Shaping an antibody Fv against a Kribbella KTSC domain-containing protein

How does an antibody hold a surface where greasy side chains, charges and exposed backbone lie side by side? Burying the nonpolar parts is favorable, but every polar group stripped of water needs a new partner. This is the problem posed by our target, a KTSC domain-containing protein from Kribbella. All structures and outcomes here are computed predictions, and none is measured.

The target sequence: MTTVAAVPQPAVCRVRVWFGEHVIADYTAEPALAMKYQAGMTRRFASLRVTIEPAVTAVRPSAGDS

The starting Fv: VH: QVQLQESGPGLVKPSETLSLTCTVSGGSVSNSEYFWGWIRQPPGKGLEWIGSIYQLRLTNYNPSLKSRVTISVDTSKNQFSLKMNSMTAADTAVYYCARLEFLEDSDDPDTLHLTIAYWGQGTLVTVSS VL: QSALTQPPSVSGAPGQRVAISCTGSSAFIGSRFIVHWYQQLPRTAPKLLIYGNSNRPSGVPDRFSGSQSGTSASLVITGLQPEDEADYFCQSYDSGRSVFVFGTGTKVTVL

Predicted structure:
């Protein structure tokens, strides 16, 4: 239950499989797992667009941000 | 097995809305594995994709038709439908409903191909005053 | 729509081999070109004939085969039969425009 002190927010990547403008699969993980997932989805869904992009782990806003 | 049958008017006046229904038998329109689509063919010409619906509400429309097209599902009647606004003579065609399926590649069974596996018989829609 | 070009017609005598090309436009450069083929007998709905470039669904005779190279695909009919006289359409998915596209169609005539 230790808060992360002086450690940067971990990098993650988001992988999405698209049907038209709709996301039909959506996966977020650290880059190595995300790249493995992207490769698997690209192989699995021939012709469908599969995107990967950097993302950040969601951080809850502080109470003063609302 | 699965059968698809188009129904609707054979004649539509210019500027009016086409409404077609596809009745599914031997299967369920609610089956989340399948996409339900519409394709048209002007007489003596090629095929044009209109659009499809997936999981009852996820639609994909041909960009050239998107502003005029709505595809929807009626699960209680086991049907899906096409509405196309602002019809013109250029919209005269045979209209097909279809079931799209993912089929396994024979060389790599983890690869899936989305195909137009089953077609209805087609219905001619003529746009004329 | 014109993203996939096919010859308007091909012909052959019974028993001969015919080939139908399907050539993708520049929209398919840099992506994997995957094509499905449909047979449309006179006054009938199209039927899935070949999918994923080279796979035959159950019930399609082995005289129908498909292949792909670059941005071109080919449907080959060997041992041409009179009942093979039909229109043949290739079909692909243009992922950049999120649209299914059909080829211009090829009429096969059996002489």
């Amino acid at each position: 239950m230790t808060t992360v002190a002086a450690v940067p927010q971990p990098a993650v990547c988001r992988v999405r499989v698209w049907f038209g403008e709709h996301v039909i699969a959506d996966y977020t993980a650290e880059p190595a797992l995300a790249m493995k997932y992207q490769a698997g989805m690209t192989r699995r869904f021939a012709s469908l667009r599969v995107t990967i992009e950097p993302a950040v782990t969601a951080v809850r806003p502080s109470a003063g941000d609302s | 097995q699965v059968q698809l049958q188009e129904s609707g008017p054979g004649l539509v006046k210019p500027s009016e809305t086409l409404s077609l229904t596809c009745t599914v038998s031997g299967g369920s329109v609610s089956n989340s594995e399948y996409f339900w689509g519409w394709i048209r063919q002007p007489p003596g010409k090629g095929l044009e994709w209109i659009g499809s619906i997936y999981q009852l509400r996820l639609t994909n429309y041909n960009p050239s038709l998107k502003s005029r097209v709505t595809i929807s599902v009626d699960t209680s009647k086991n049907q899906f439908s096409l509405k196309m606004n602002s019809m013109t003579a250029a919209d005269t065609a045979v209209y097909y409903c279809a079931r799209l399926e993912f089929l396994e590649d024979s060389d790599d069974p983890d690869t899936l191909h989305l195909t137009i596996a089953y077609w209805g018989q087609g219905t001619l829609v003529t746009v004329s005053s | 729509q014109s993203a996939l070009t096919q010859p308007p017609s091909v012909s052959g005598a019974p028993g001969q081999r015919v080939a139908i090309s399907c050539t993708g436009s520049s929209a398919f450069i840099g992506s994997r070109f995957i094509v499905h083929w449909y047979q449309q007998l006179p006054r009938t709905a199209p039927k899935l004939l070949i999918y994923g470039n080279s796979n035959r669904p159950s019930g399609v005779p082995d005289r129908f085969s498909g292949s792909q190279s670059g941005t071109s695909a080919s449907l080959v009919i060997t041992g041409l039969q009179p009942e093979d006289e039909a229109d043949y359409f290739c079909q692909s998915y243009d992922s950049g425009r999120s649209v299914f596209v059909f080829g211009t169609g090829t009429k096969v005539t059996v002489l």

Binder residues carry H: or L: for the heavy or light chain, and target residues have no prefix. Numbering runs sequentially along each chain, following no antibody scheme.

The site has two stretches. F19 through I24 offers strand and loop, met largely by CDR-H2. T42 through R49 runs from a helix into a loop, met largely by CDR-H3. Each candidate is made from the best design so far, called the reference, and compared with it.

Does L:I29S/L:I34D raise predicted binding? It does, and this candidate becomes the reference. In CDR-L1, position 34 rests against A46 as either isoleucine or aspartate, while position 29 has no stable target contact. Elsewhere, L:R32 gains a hydrogen bond to the R43 backbone and L:Y93 meets F19. The more polar loop may present its arginine better, though neither substitution can take the credit alone.

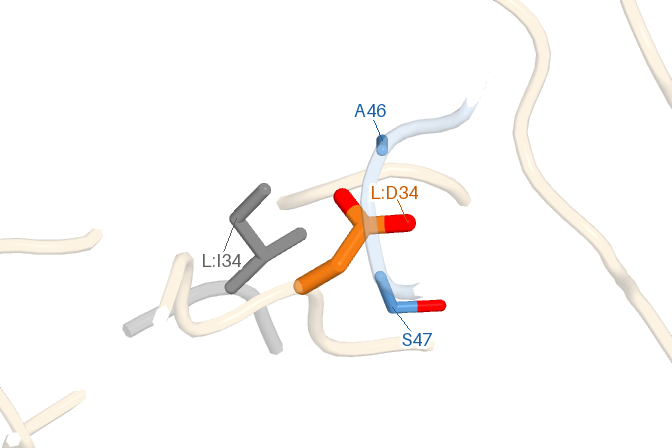
L:I34D is shown with the old side chain in gray, the new one in orange, and target residues A46 and S47 in blue. Dashes in these pictures mark polar contacts in a single prediction; the text goes by what most predictions agree on, which may be fewer bonds.

How does H:N60S stack up against the reference? Roughly level in the prediction, so it is not kept. This CDR-H2 asparagine hydrogen-bonds to the E21 backbone. The shorter serine lies against F19 instead, while L:Y93 loses its F19 contact. The gain and losses may cancel.

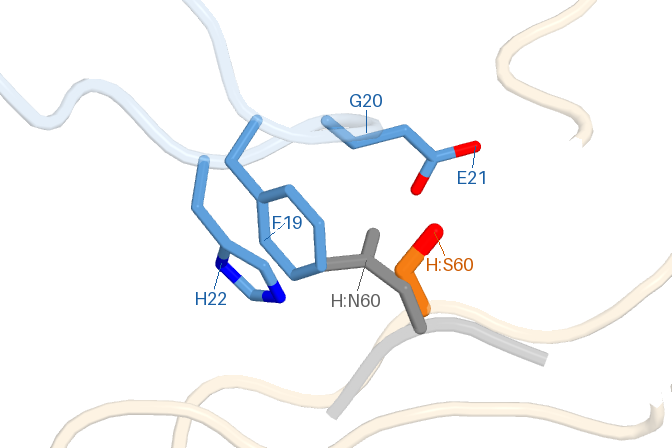
H:N60S is shown with target residues F19, G20, E21 and H22.

Suppose H:V29I is introduced. What happens to binding? Little change is predicted, and the reference stays. Neither side chain at this CDR-H1 position engages the target, so the extra carbon has no obvious work to do.

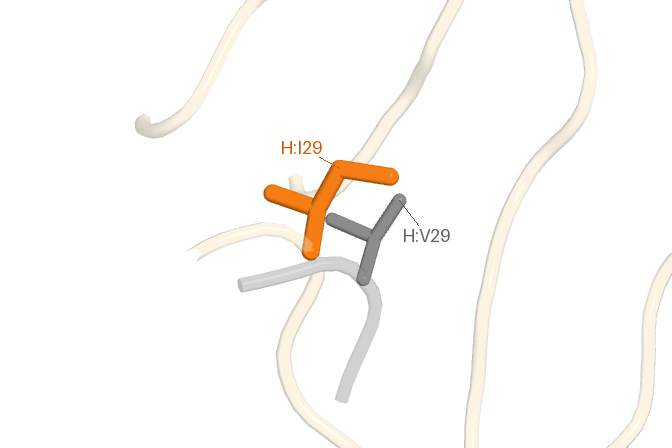
H:V29I is shown, with no target residue near enough to draw.

Does H:S106G improve binding? It doesn't; predicted binding is flat, and serine stays. Glycine allows a backbone more freedom, but this spot in CDR-H3 makes no lasting target contact either way. A new contact between L:R32 and R43 brings no evident benefit.

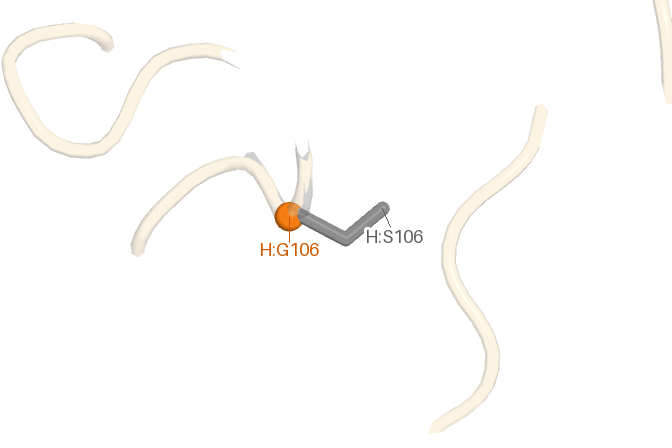
H:S106G is shown, with no target residue in range.

Where does H:L112R stand against the reference? Behind it in predicted binding, so it is dropped. The CDR-H3 leucine pairs its backbone with those of R44 and A46 and nestles against R44 and F45. Arginine keeps the backbone bonds, but loses F45 and puts a positive charge beside R44. H:D110 also loses its backbone hydrogen bond to R44. Charge repulsion and a poorer fit are plausible causes.

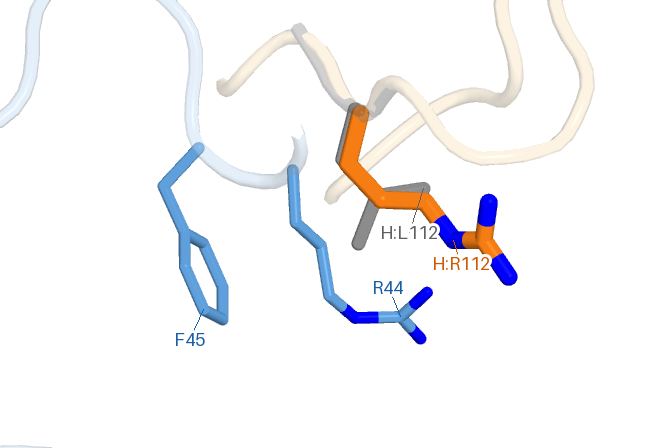
H:L112R is shown with target residues R44 and F45.

What would L:F28Y do to binding? It is predicted to improve it, and the tyrosine is carried forward. Neither ring at this CDR-L1 position holds on to the target, but nearby L:R32 moves its hydrogen bond from the backbone of R43 to that of A46. The added hydroxyl may act indirectly, by changing how the loop sits.

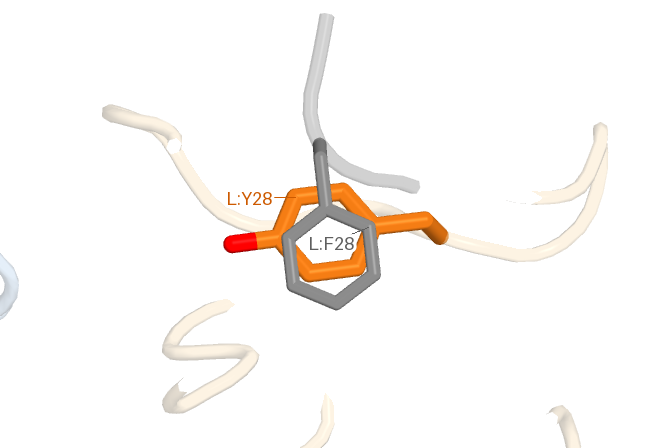
L:F28Y is shown with the old binder laid onto the new pose and no target residue close enough to draw.

Does H:T111N/L:Y93N strengthen binding? No, it lowers predicted binding sharply and is discarded. In CDR-H3, threonine hydrogen-bonds to the R43 backbone, whereas asparagine only grazes that region. In CDR-L3, tyrosine spans F19, S47 and L48 and bonds to the G20 backbone, whereas asparagine retains only F19. L:R32 also lets go of the T42 and A46 backbones. Polarity alone seems a poor replacement for shape and reach, though the blame cannot be divided.

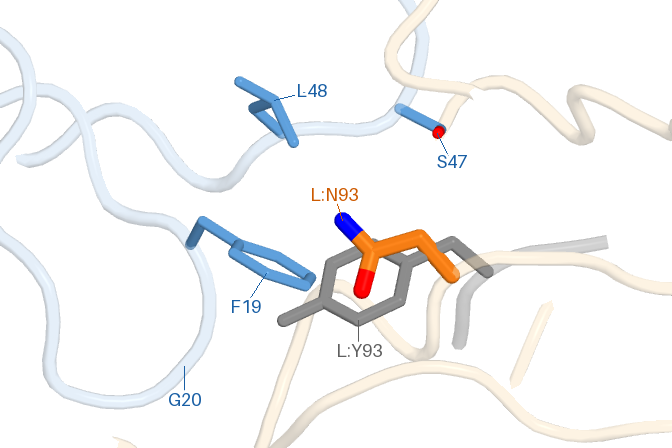
L:Y93N is shown with target residues F19, G20, S47 and L48.

How does H:N60E/H:T111I/L:D34I compare with the reference? It is computed to fall far behind and is set aside. Glutamate actually broadens contact across F19 through H22, adding a hydrogen bond to H22. But H:I111 has no hydroxyl to offer the R43 backbone, L:I34 only brushes A46 and S47, and L:R32 loses its bond to A46. More contact at one position does not guarantee a better interface.

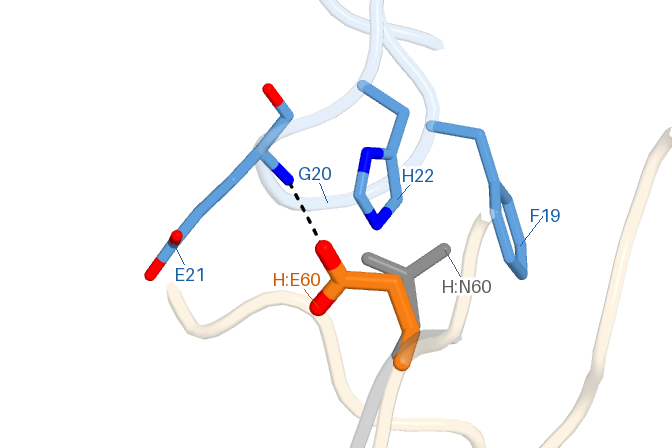
H:N60E is shown with target residues F19, G20, E21 and H22.

Suppose CDR-H3 receives H:D110N/H:L112Y. What follows? Binding is expected to weaken greatly, so the reference stands. Replacing aspartate with neutral asparagine removes a salt bridge to R43, and the backbone hydrogen bond to R44 goes too. Tyrosine preserves the leucine's contacts, while L:R32 loses its A46 bond and L:Y93 leaves S47. The missing charge is a natural suspect, but the bulky ring may contribute.

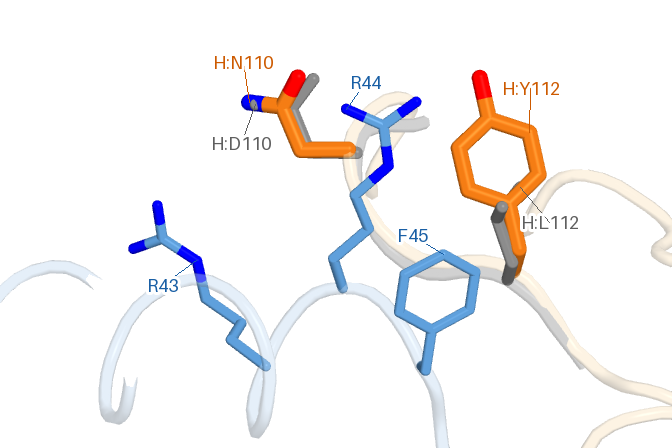
H:D110N/H:L112Y is shown with target residues R43, R44 and F45.

Does H:L112F/L:F100L raise binding? It doesn't; predicted binding drops steeply, and neither substitution is kept. H:F112 maintains the backbone pairing, yet its neighbors suffer: H:D110 loses its bond to R44 and H:H113 comes off A46. In CDR-L3, the smaller L:L100 scarcely reaches F19, where phenylalanine makes firm contact. Crowding in one loop, a gap in the other, or both could be responsible.

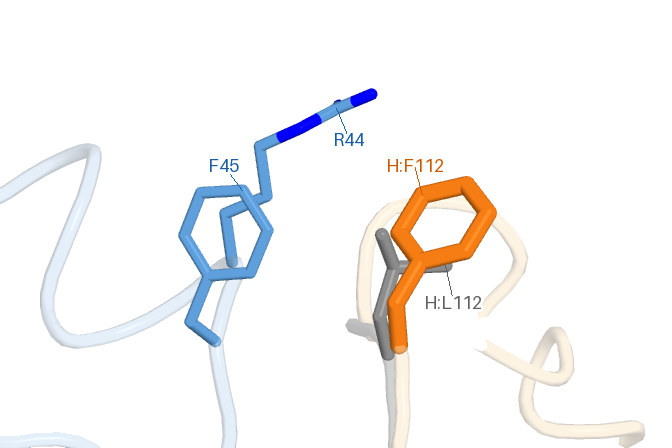
H:L112F is shown with target residues R44 and F45.

How does L:S29I/L:D34I fare against the reference? Far behind in the prediction, so serine and aspartate remain. With the starting isoleucines back, position 34 still touches A46 and position 29 still has no stable partner. However, L:R32 loses its hydrogen bonds to the T42 and A46 backbones. This supports the idea that the polar pair helps to position that arginine.

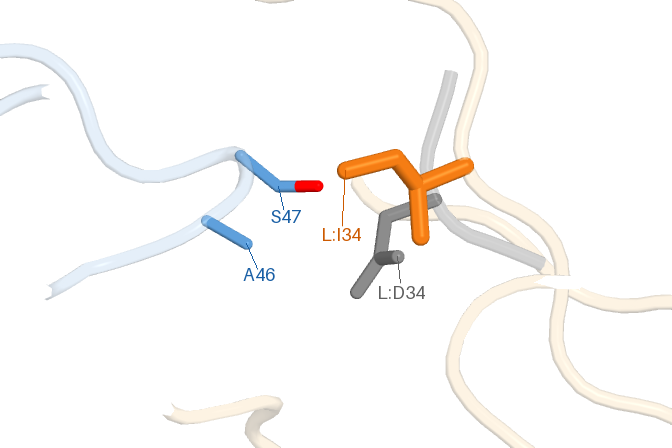
L:D34I is shown with target residues A46 and S47.

What happens if H:N60S is made in the present reference? Little change is predicted, and asparagine stays. Serine keeps the F19 contact and gives up the bond to the E21 backbone, suggesting that this bond is worth little overall.

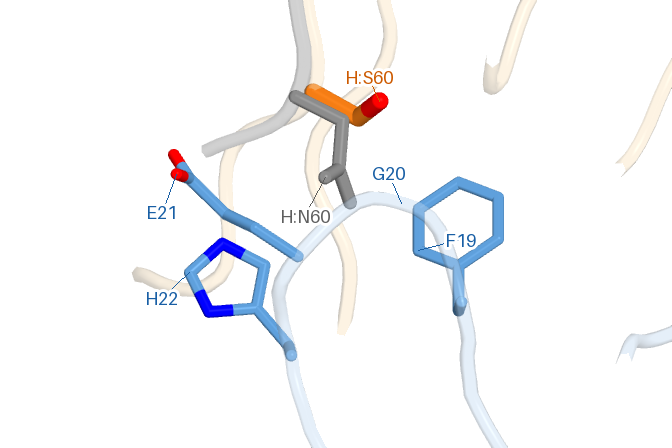
H:N60S is shown beside target residues F19 through H22.

Does H:N60K increase binding? No, the modelled binding is much weaker, and lysine is rejected. It forms no salt bridge with nearby E21, loses the backbone bond and merely skims F19, G20 and E21. Since serine sheds the same bond harmlessly, the likelier trouble is fitting a long, positively charged side chain against F19.

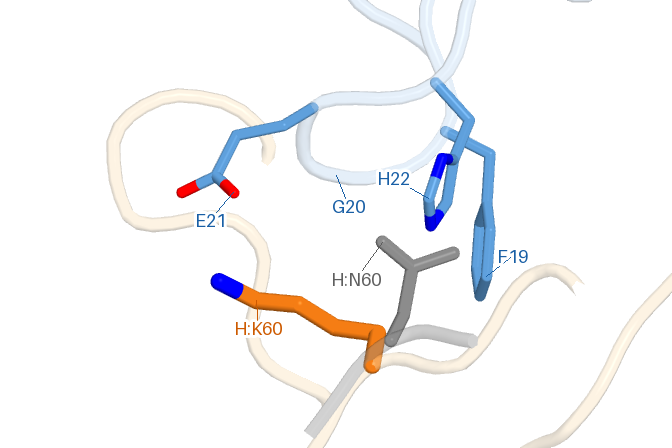
H:N60K is shown with target residues F19, G20, E21 and H22.

How does H:S106G measure up against the current reference? About level in predicted binding, and again it is not adopted. Neither residue settles against the target, so the serine side chain appears dispensable.

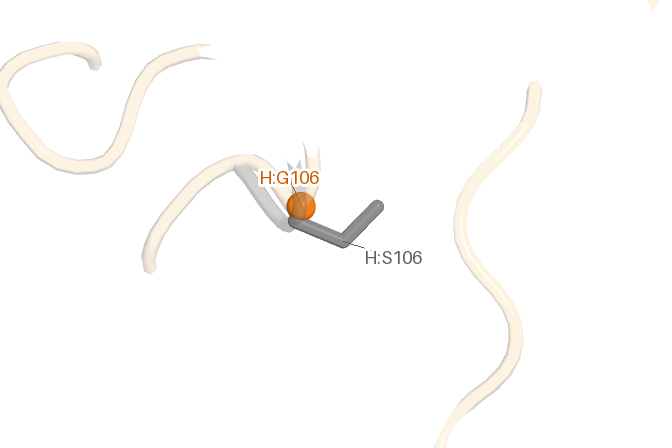
H:S106G is shown, with no target residue close enough to appear.

Suppose H:V29I/H:I53M/H:N60S is introduced. What becomes of binding? It is predicted to improve, and this candidate becomes the reference. Position 29 in CDR-H1 and position 53 in CDR-H2 make no steady contact before or after. H:S60 keeps F19 without the E21 bond, and H:Y54 gains contact with F19 as L:Y93 loses it. H:V29I and H:N60S each change little alone, which hints at the flexible methionine adjusting CDR-H2. But H:I53M is not tested by itself, and the combination may be what matters.

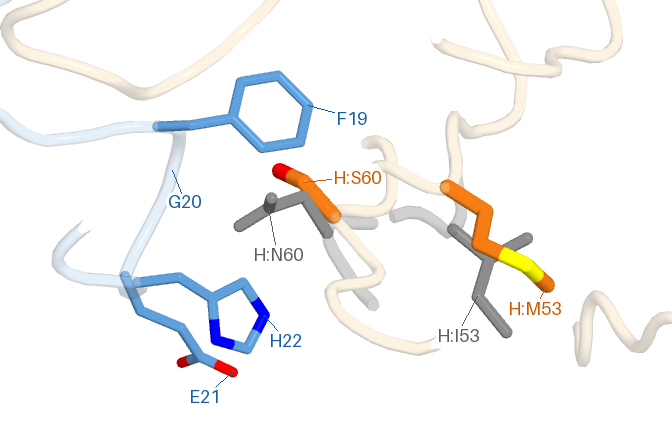
H:I53M/H:N60S is shown with target residues F19, G20, E21 and H22.

Does H:Y54F/L:Y93T raise predicted binding? No, it lowers it greatly, and both tyrosines stay. Without its hydroxyl, the CDR-H2 ring shifts from F19 and I24 to H22, while H:L58 and H:T59 lose their hold on H22. The short L:T93 gives up G20 and L48 and hardly reaches S47. New contacts form elsewhere with F19, H22 and I24, but apparently do not compensate. Either substitution could drive the loss.

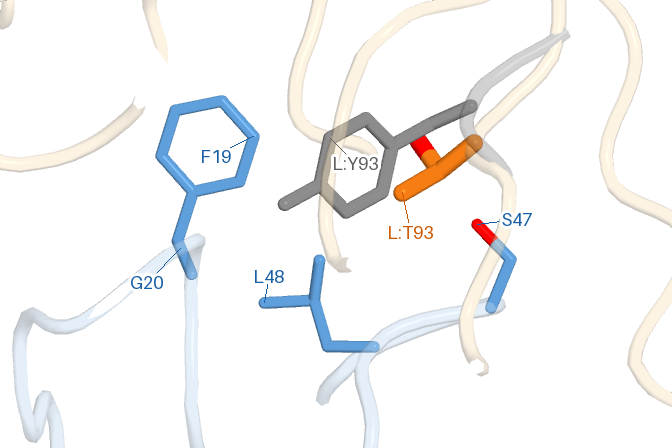
L:Y93T is shown with target residues F19, G20, S47 and L48.

Where does H:L58I/H:L112I/L:Y93G land relative to the reference? Behind it in the prediction, so it is not retained. The isoleucines preserve the leucines' contacts, H:I58 with H22 and H:I112 with R44 and A46, and the latter adds F45. Glycine, lacking a side chain, loses the tyrosine's G20 bond and its packing against S47 and L48. CDR-H2 also slips from F19. The missing ring is a plausible cause, though it is not isolated.

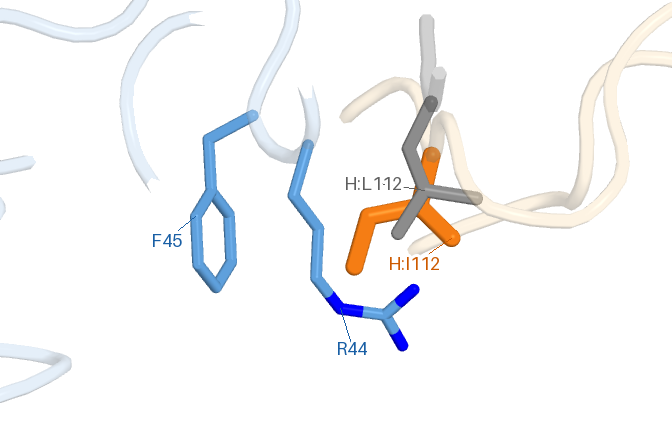
H:L112I is shown with target residues R44 and F45.

What would H:F35V/H:D108E/L:F100G do to binding? Very little, according to the prediction, and the reference is unchanged. Valine in CDR-H1 still meets F19, but L:G100 does not. Both H:E108 and H:D110 are left without salt bridges to R43, and L:Y93 loses G20 and L48, while H:L114 gains a backbone hydrogen bond to S47. The contacts do not explain why so much loss costs so little.

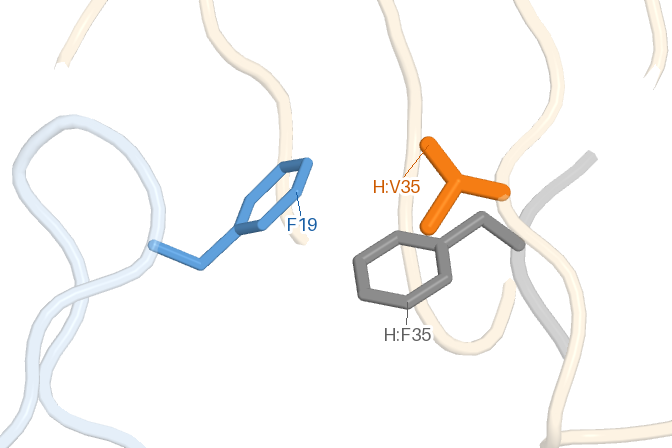
H:F35V is shown with target residue F19.

The best design overall therefore carries H:V29I/H:I53M/H:N60S and L:F28Y/L:I29S/L:I34D. Its predicted binding is far better than that of the start, and its interface is modelled with confidence.

Its sequence: VH: QVQLQESGPGLVKPSETLSLTCTVSGGSISNSEYFWGWIRQPPGKGLEWIGSMYQLRLTSYNPSLKSRVTISVDTSKNQFSLKMNSMTAADTAVYYCARLEFLEDSDDPDTLHLTIAYWGQGTLVTVSS VL: QSALTQPPSVSGAPGQRVAISCTGSSAYSGSRFDVHWYQQLPRTAPKLLIYGNSNRPSGVPDRFSGSQSGTSASLVITGLQPEDEADYFCQSYDSGRSVFVFGTGTKVTVL

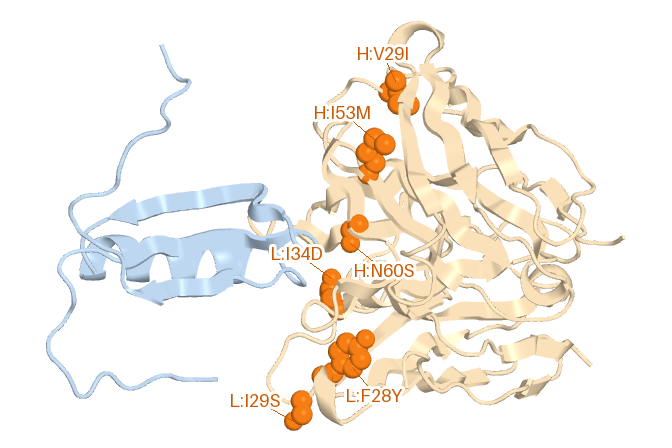
The whole final complex is shown with the target in pale blue, the binder in pale orange, and side chains that differ from the start as orange spheres.

What, then, does this target want from a binder? The predictions favor partners for its exposed backbone: a threonine hydroxyl at H:111 for R43, main-chain pairing from H:112 to R44 and A46, and an arginine at L:32 reaching T42. That arginine seems best supported by tyrosine at L:28 and the serine and aspartate pair at L:29 and L:34. Leucine is favored at H:112, where arginine beside R44 hurts and aromatic rings appear only in much poorer combinations. Aspartates at H:108 and H:110 complement R43, although one candidate loses their salt bridges with little effect.

Around F19 and I24, the predictions favor nonpolar and aromatic cover, including tyrosine at H:54, and a small polar residue at H:60, best seen as serine alongside H:I29 and H:M53. Tyrosine at L:93 links G20 with S47 and L48, and every candidate replacing it fares worse, though always with other substitutions present. They argue against lysine at H:60, positive charge at H:112, and the return of both isoleucines to CDR-L1. Overall, they favor keeping the central contacts while adjusting the loop residues around them.